The target is a TIGR00268 family protein, or possibly one domain of it.

Target sequence: MVEMAEDHLKSLGLKQVRVRVHGSVARIEVLEEELEKVLLSRNRIAKELKKAGFKYIALDLQGFRSGSMNEVL

Starting nanobody, numbered sequentially along the chain: QVQLVESGGGSVQAGGSLRLSCAASGQTSSIEEFGWFRQAPGKEREGVAALLTDDGVTYYADSVKGRFTVSLDNAKNTVYLQMNSLKPEDTALYYCAASSKYPIITIEPKSYSYWGQGTQVTVSA

Every structure and binding change described here was predicted by computer, and none was observed in an experiment.

The first candidate changed the nanobody's P to G at position 103, in CDR3. Predicted affinity rose sharply over the starting design, and this became the current lead. Both residues made the same backbone hydrogen bond to the target's R44, while elsewhere the nanobody's framework residue K65 gained a salt bridge with the target's E36. Glycine allows backbone shapes that proline forbids, so it may have let the loop settle more comfortably.

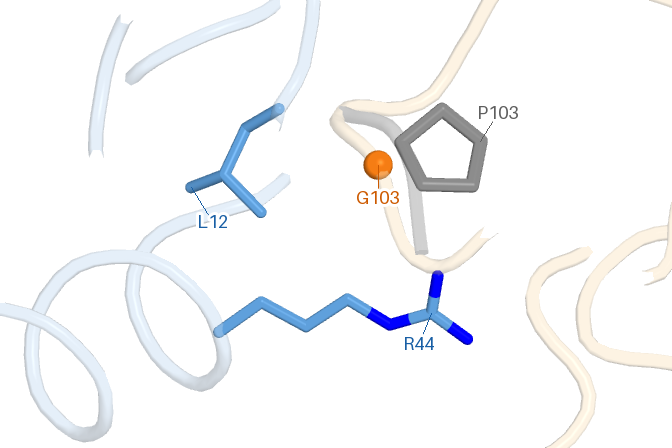
P to G at position 103 near the target's L12 and R44, with the old side chain in gray, the new one in orange and target residues in blue. In every panel, a dashed line is a polar contact in that particular model; the description keeps to bonds found in a majority of the models.

Next came L to Q at position 52, in CDR2. This was likely a major setback, and the current lead stayed. Glutamine lay against the target's R44 just as leucine had, so no lost contact explained the drop. Arginine has a greasy stem beneath its charged tip, and leucine may simply have suited that surface better than a polar amide.

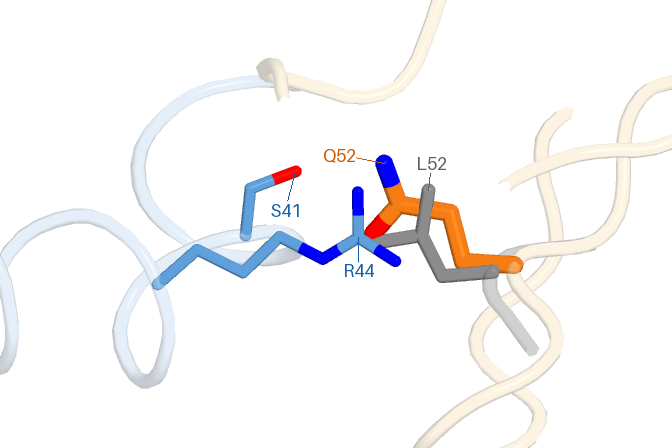
L to Q at position 52, with the target's S41 and R44.

One candidate combined E to A at position 32, V to M at position 57 and Y to Q at position 59. Binding-wise, it was predicted to be badly impaired, and it was dropped. In CDR1, A32 kept the backbone hydrogen bond to the target's R44 but could not form the salt bridge. In CDR2, M57 still touched the target's L40, while Q59 kept L40 and lost tyrosine's contacts with E36 and K37. The nanobody's I104 picked up contacts with the target's G13 and K37. The lost interactions may have mattered, but no single mutation could be blamed.

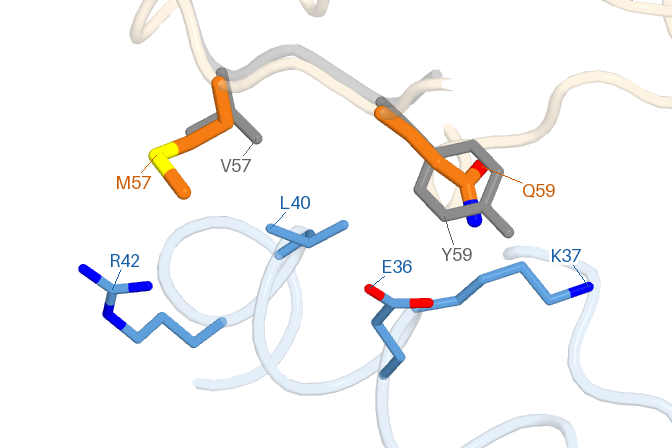
Y to Q at position 59 and V to M at position 57, with the target's E36, K37, L40 and R42.

With Y to F at position 102, in CDR3, modelled affinity stayed about level, and the current lead was kept. Phenylalanine rested against the target's L12, R44 and E48, as tyrosine had. The two differ only by a hydroxyl group, which suggested that the ring was doing the useful work.

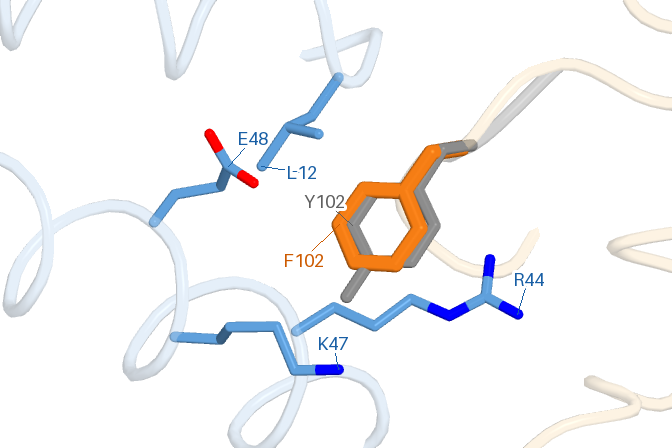
Y to F at position 102, with the target's L12, R44, K47 and E48.

Changing D to Y at position 54, in CDR2, was likely a large step backward and was not kept. Aspartate had formed a salt bridge with the target's R44. With tyrosine there, the nanobody could not be placed reliably on the target, so its new contacts were unknown. Swapping a small acid for a bulky, neutral ring plausibly cost both charge pairing and fit.

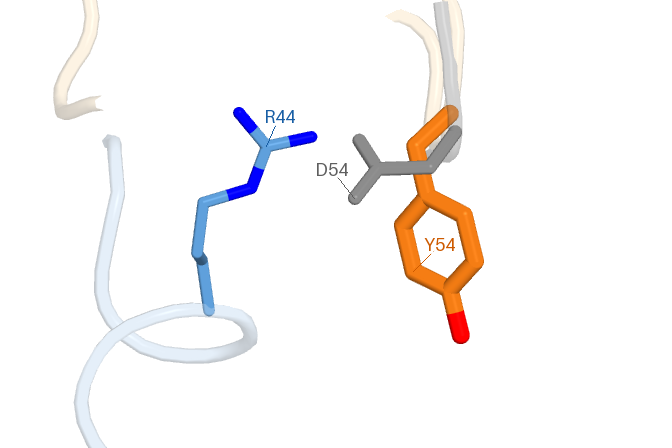
D to Y at position 54, with the target's R44.

Another candidate carried E to Q at position 32, Y to F at position 102 and I to L at position 107. Its predicted binding was essentially unchanged, so the current lead held. Q32 kept the backbone hydrogen bond to the target's R44 and gave up the salt bridge. F102 preserved the ring's contacts, and neither residue at CDR3 position 107 engaged the target consistently. The salt bridge from position 32 therefore looked dispensable, at least in this combination.

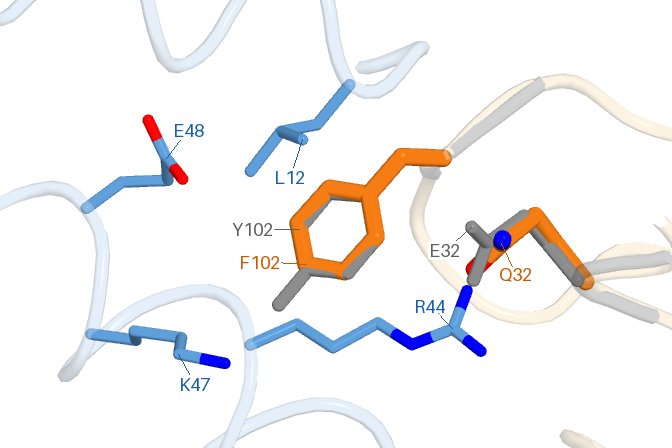
Y to F at position 102 and E to Q at position 32, with the target's L12, R44, K47 and E48.

For V to A at position 57, T to A at position 58 and Y to F at position 102, computed affinity rose. All three mutations were carried forward in a new lead, alongside G103. A57 still sat against the target's L40, position 58 only grazed L40 before and after, and F102 kept its usual neighbors. Elsewhere, the nanobody's L52 gained contact with the target's S41, its D54 with R44, and its I104 with G13.

Since F102 alone had made little difference, the smaller CDR2 side chains may have let the nanobody nestle closer. Neither alanine was tried by itself, so the credit could not be divided.

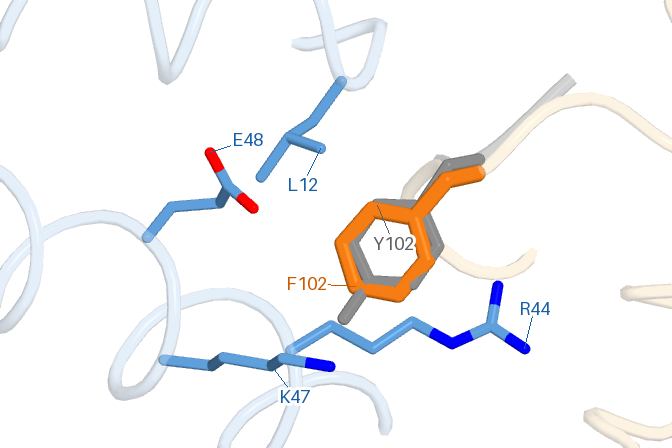
Y to F at position 102, with the target's L12, R44, K47 and E48.

The mutation I to T at position 105, in CDR3, was likely a severe setback and was discarded. Isoleucine had pressed against the target's K37 and L40, with its backbone hydrogen-bonded to S41. The threonine variant yielded no trustworthy binding arrangement. Threonine branches like isoleucine but is shorter and polar, so it probably covered the target's leucine and lysine stem poorly.

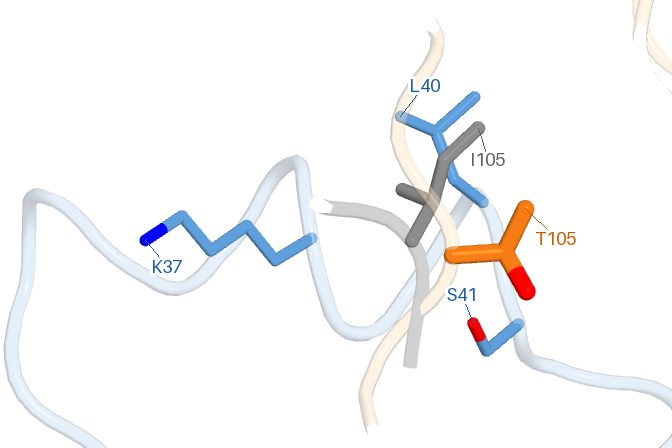
I to T at position 105, with the target's K37, L40 and S41.

Binding-wise, Y to L at position 59 was predicted to change little, and the current lead kept its tyrosine. Leucine reached the same target residues, E36, K37 and L40. An aromatic ring was apparently optional here, provided the side chain offered enough nonpolar surface to lie along this stretch of helix.

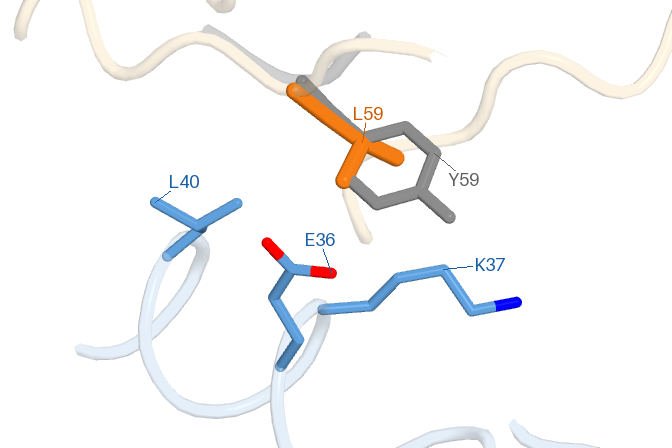
Y to L at position 59, with the target's E36, K37 and L40.

A further candidate brought together A to P at position 58, Y to H at position 59 and F to Y at position 102. Expected affinity fell steeply, and none of the mutations was adopted. P58 only brushed the target's L40, as alanine had. H59 kept L40 but lost E36 and K37, and the nanobody's A57 lost its contact with L40. Meanwhile, Y102 added a hydrogen bond to the target's E48, and the nanobody's I104 reached the target's K37.

Tyrosine and phenylalanine had been interchangeable at 102 earlier, so suspicion fell on CDR2. Proline may have distorted the backbone, or the more polar histidine may have fitted poorly, as glutamine may have before it.

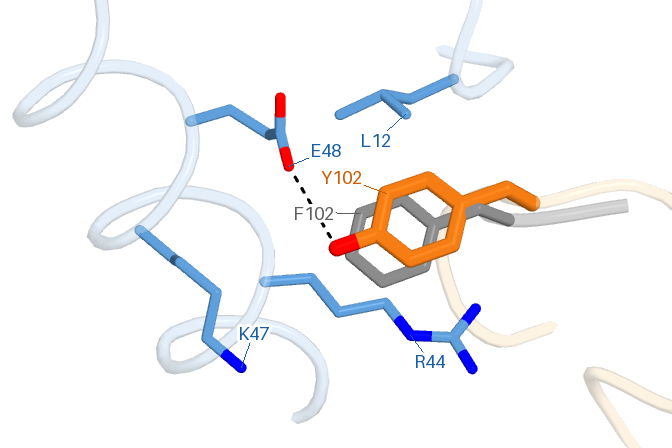
F to Y at position 102, with the target's L12, R44, K47 and E48.

The combination of L to A at position 52, F to N at position 102 and I to W at position 105 was likely far weaker than the current lead and was set aside. No dependable complex emerged. In the lead, L52 had touched the target's S41 and R44, F102 had covered L12, R44 and E48, and I105 had met K37, L40 and S41. The mutations shrank one hydrophobic side chain, made another polar and greatly enlarged the third, and any of these could have upset the fit.

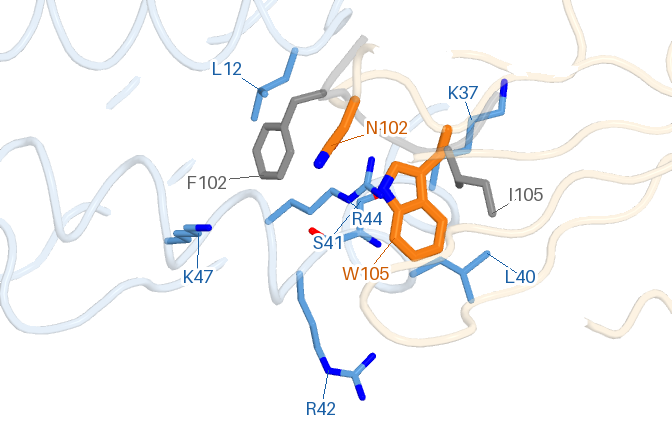
I to W at position 105 and F to N at position 102, laid onto the earlier design's pose, with target residues including L12, K37, L40, S41 and R44.

With L to R at position 52, binding was predicted to be heavily impaired, and leucine stayed. The variant's position on the target was too uncertain to read contacts from. Leucine had sat against the target's S41 and R44, so arginine would have brought a long, positively charged side chain next to another. Repulsion and crowding were both plausible.

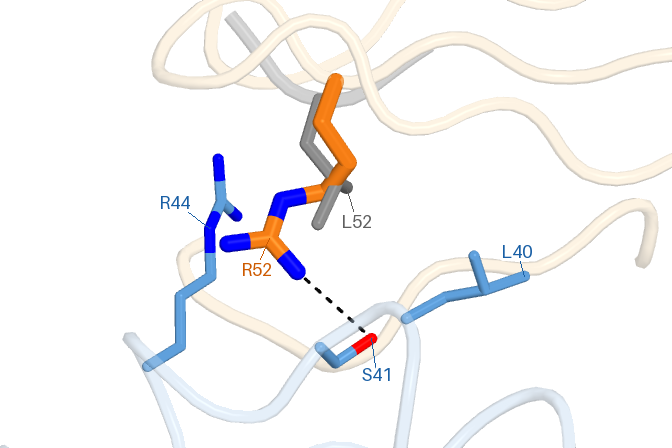
L to R at position 52, with the target's L40, S41 and R44.

For I to L at position 104, in CDR3, modelled affinity fell, and the current lead remained. Leucine kept the backbone-to-backbone hydrogen bond with the target's L12 and still touched L12, L14, S41 and I45, but traded G13 for V38. The two side chains are equal in size and differ in branching, so this largely hydrophobic patch seemed sensitive to shape.

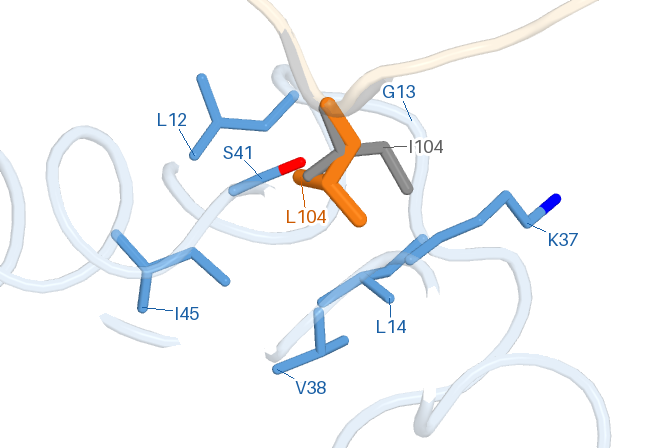
I to L at position 104, with the target's L12, G13, L14, V38, S41 and I45.

Changing L to P at position 52 was likely another major setback, and it was not retained. Proline lost the contact with the target's S41 and scarcely reached R44. It is nonpolar, but its short ring probably could not fill the space leucine had occupied, and it may also have strained the CDR2 backbone.

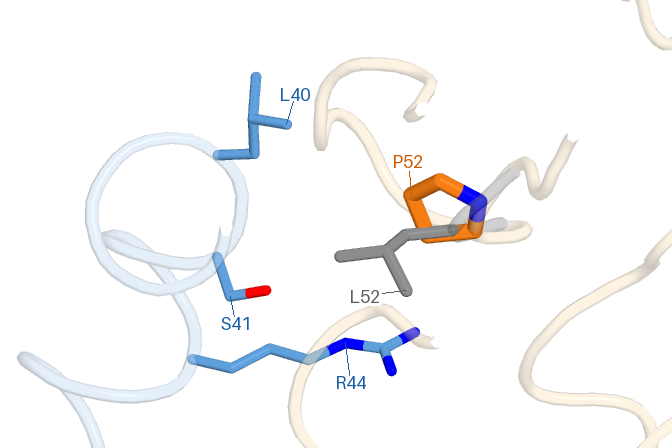
L to P at position 52, with the target's L40, S41 and R44.

The next candidate joined L to Q at position 52, D to Q at position 55 and I to L at position 104. Binding-wise, it was predicted to be much worse, leaving the current lead in place. Q52 hydrogen-bonded to the target's S41 and still lay against R44. In CDR2, Q55 kept aspartate's hydrogen bond to the target's N43 and also nestled against it. L104 held its backbone bond but lost the target's G13 and S41, and the nanobody's F102 lost the target's E48.

Q52 and L104 had each fared poorly alone, so this result said little about Q55. The added hydrogen bond did not rescue the combination.

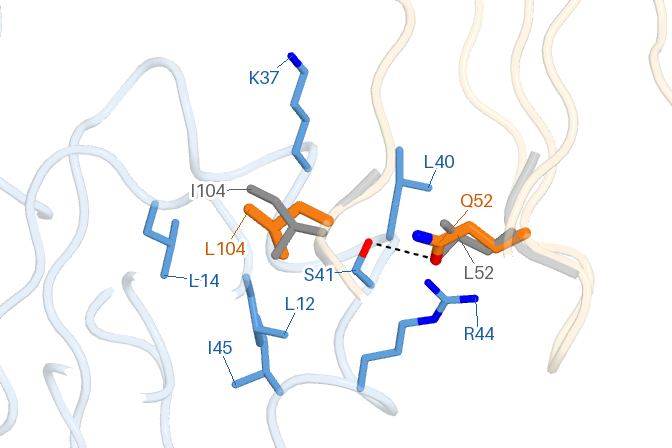
I to L at position 104 and L to Q at position 52, with target residues including L12, L14, S41, R44 and I45.

With D to E at position 54, predicted affinity fell, and aspartate was kept. Glutamate retained the salt bridge with the target's R44 and added one with K47, but no longer lay snugly against R44. Together with the tyrosine result, this suggested that the position favored a short acid, with close fit mattering as well as charge.

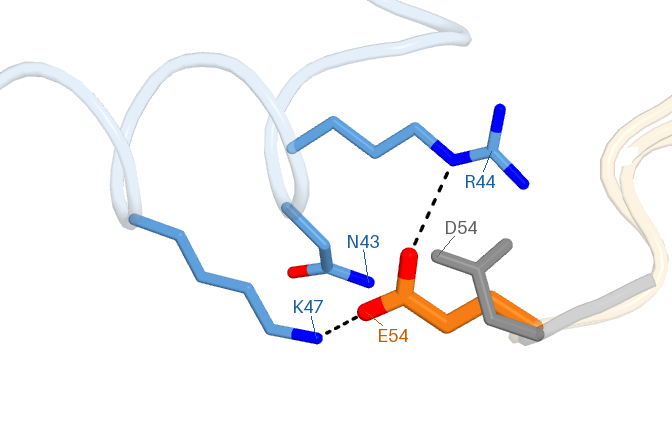
D to E at position 54, with the target's N43, R44 and K47.

The best design overall carried P to G at position 103, V to A at position 57, T to A at position 58 and Y to F at position 102. It was predicted to bind far better than the starting nanobody, with a confidently modelled interface.

Final sequence: QVQLVESGGGSVQAGGSLRLSCAASGQTSSIEEFGWFRQAPGKEREGVAALLTDDGAAYYADSVKGRFTVSLDNAKNTVYLQMNSLKPEDTALYYCAASSKFGIITIEPKSYSYWGQGTQVTVSA

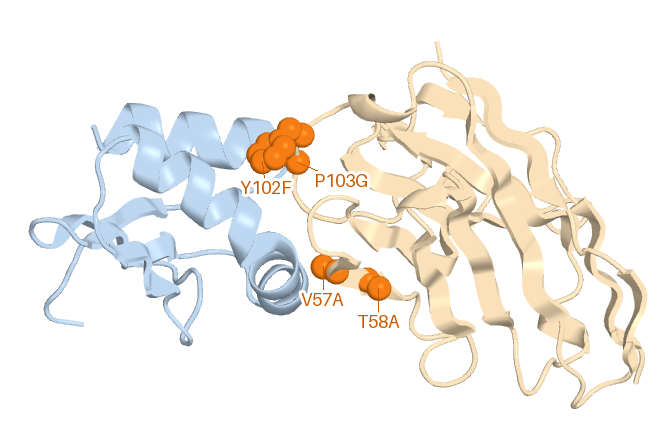
The whole final complex, with the target in pale blue, the nanobody in pale orange and the side chains that differ from the start as orange spheres.

Against this target, the predictions favored a binder that surrounded the target's R44. The nanobody did so with leucine at 52, aspartate at 54, an aromatic ring at 102, either F or Y, and backbone hydrogen bonds from 32 and 103. Glycine in place of proline at 103 was the only single mutation that improved predicted binding.

The predictions also favored well-fitted hydrophobic side chains beside that arginine: isoleucine at 104 for the target's L12, L14 and I45, isoleucine at 105 for its K37 and L40, and tyrosine or leucine at 59 for its E36, K37 and L40. Alanines at 57 and 58 did well as part of a combination. Around these, the nanobody's D55 hydrogen-bonded to the target's N43, and its K65 and E108 paired with the target's E36 and K15, though none of these was tested alone.

The changes to avoid, by these predictions, were polar, charged or proline replacements at 52, longer or bulkier residues at 54, leucine at 104 and threonine at 105. Polar residues at 59 were suspect too, though they appeared only in combinations. An extra hydrogen bond or salt bridge did not improve predicted binding when it came with a loss of close packing.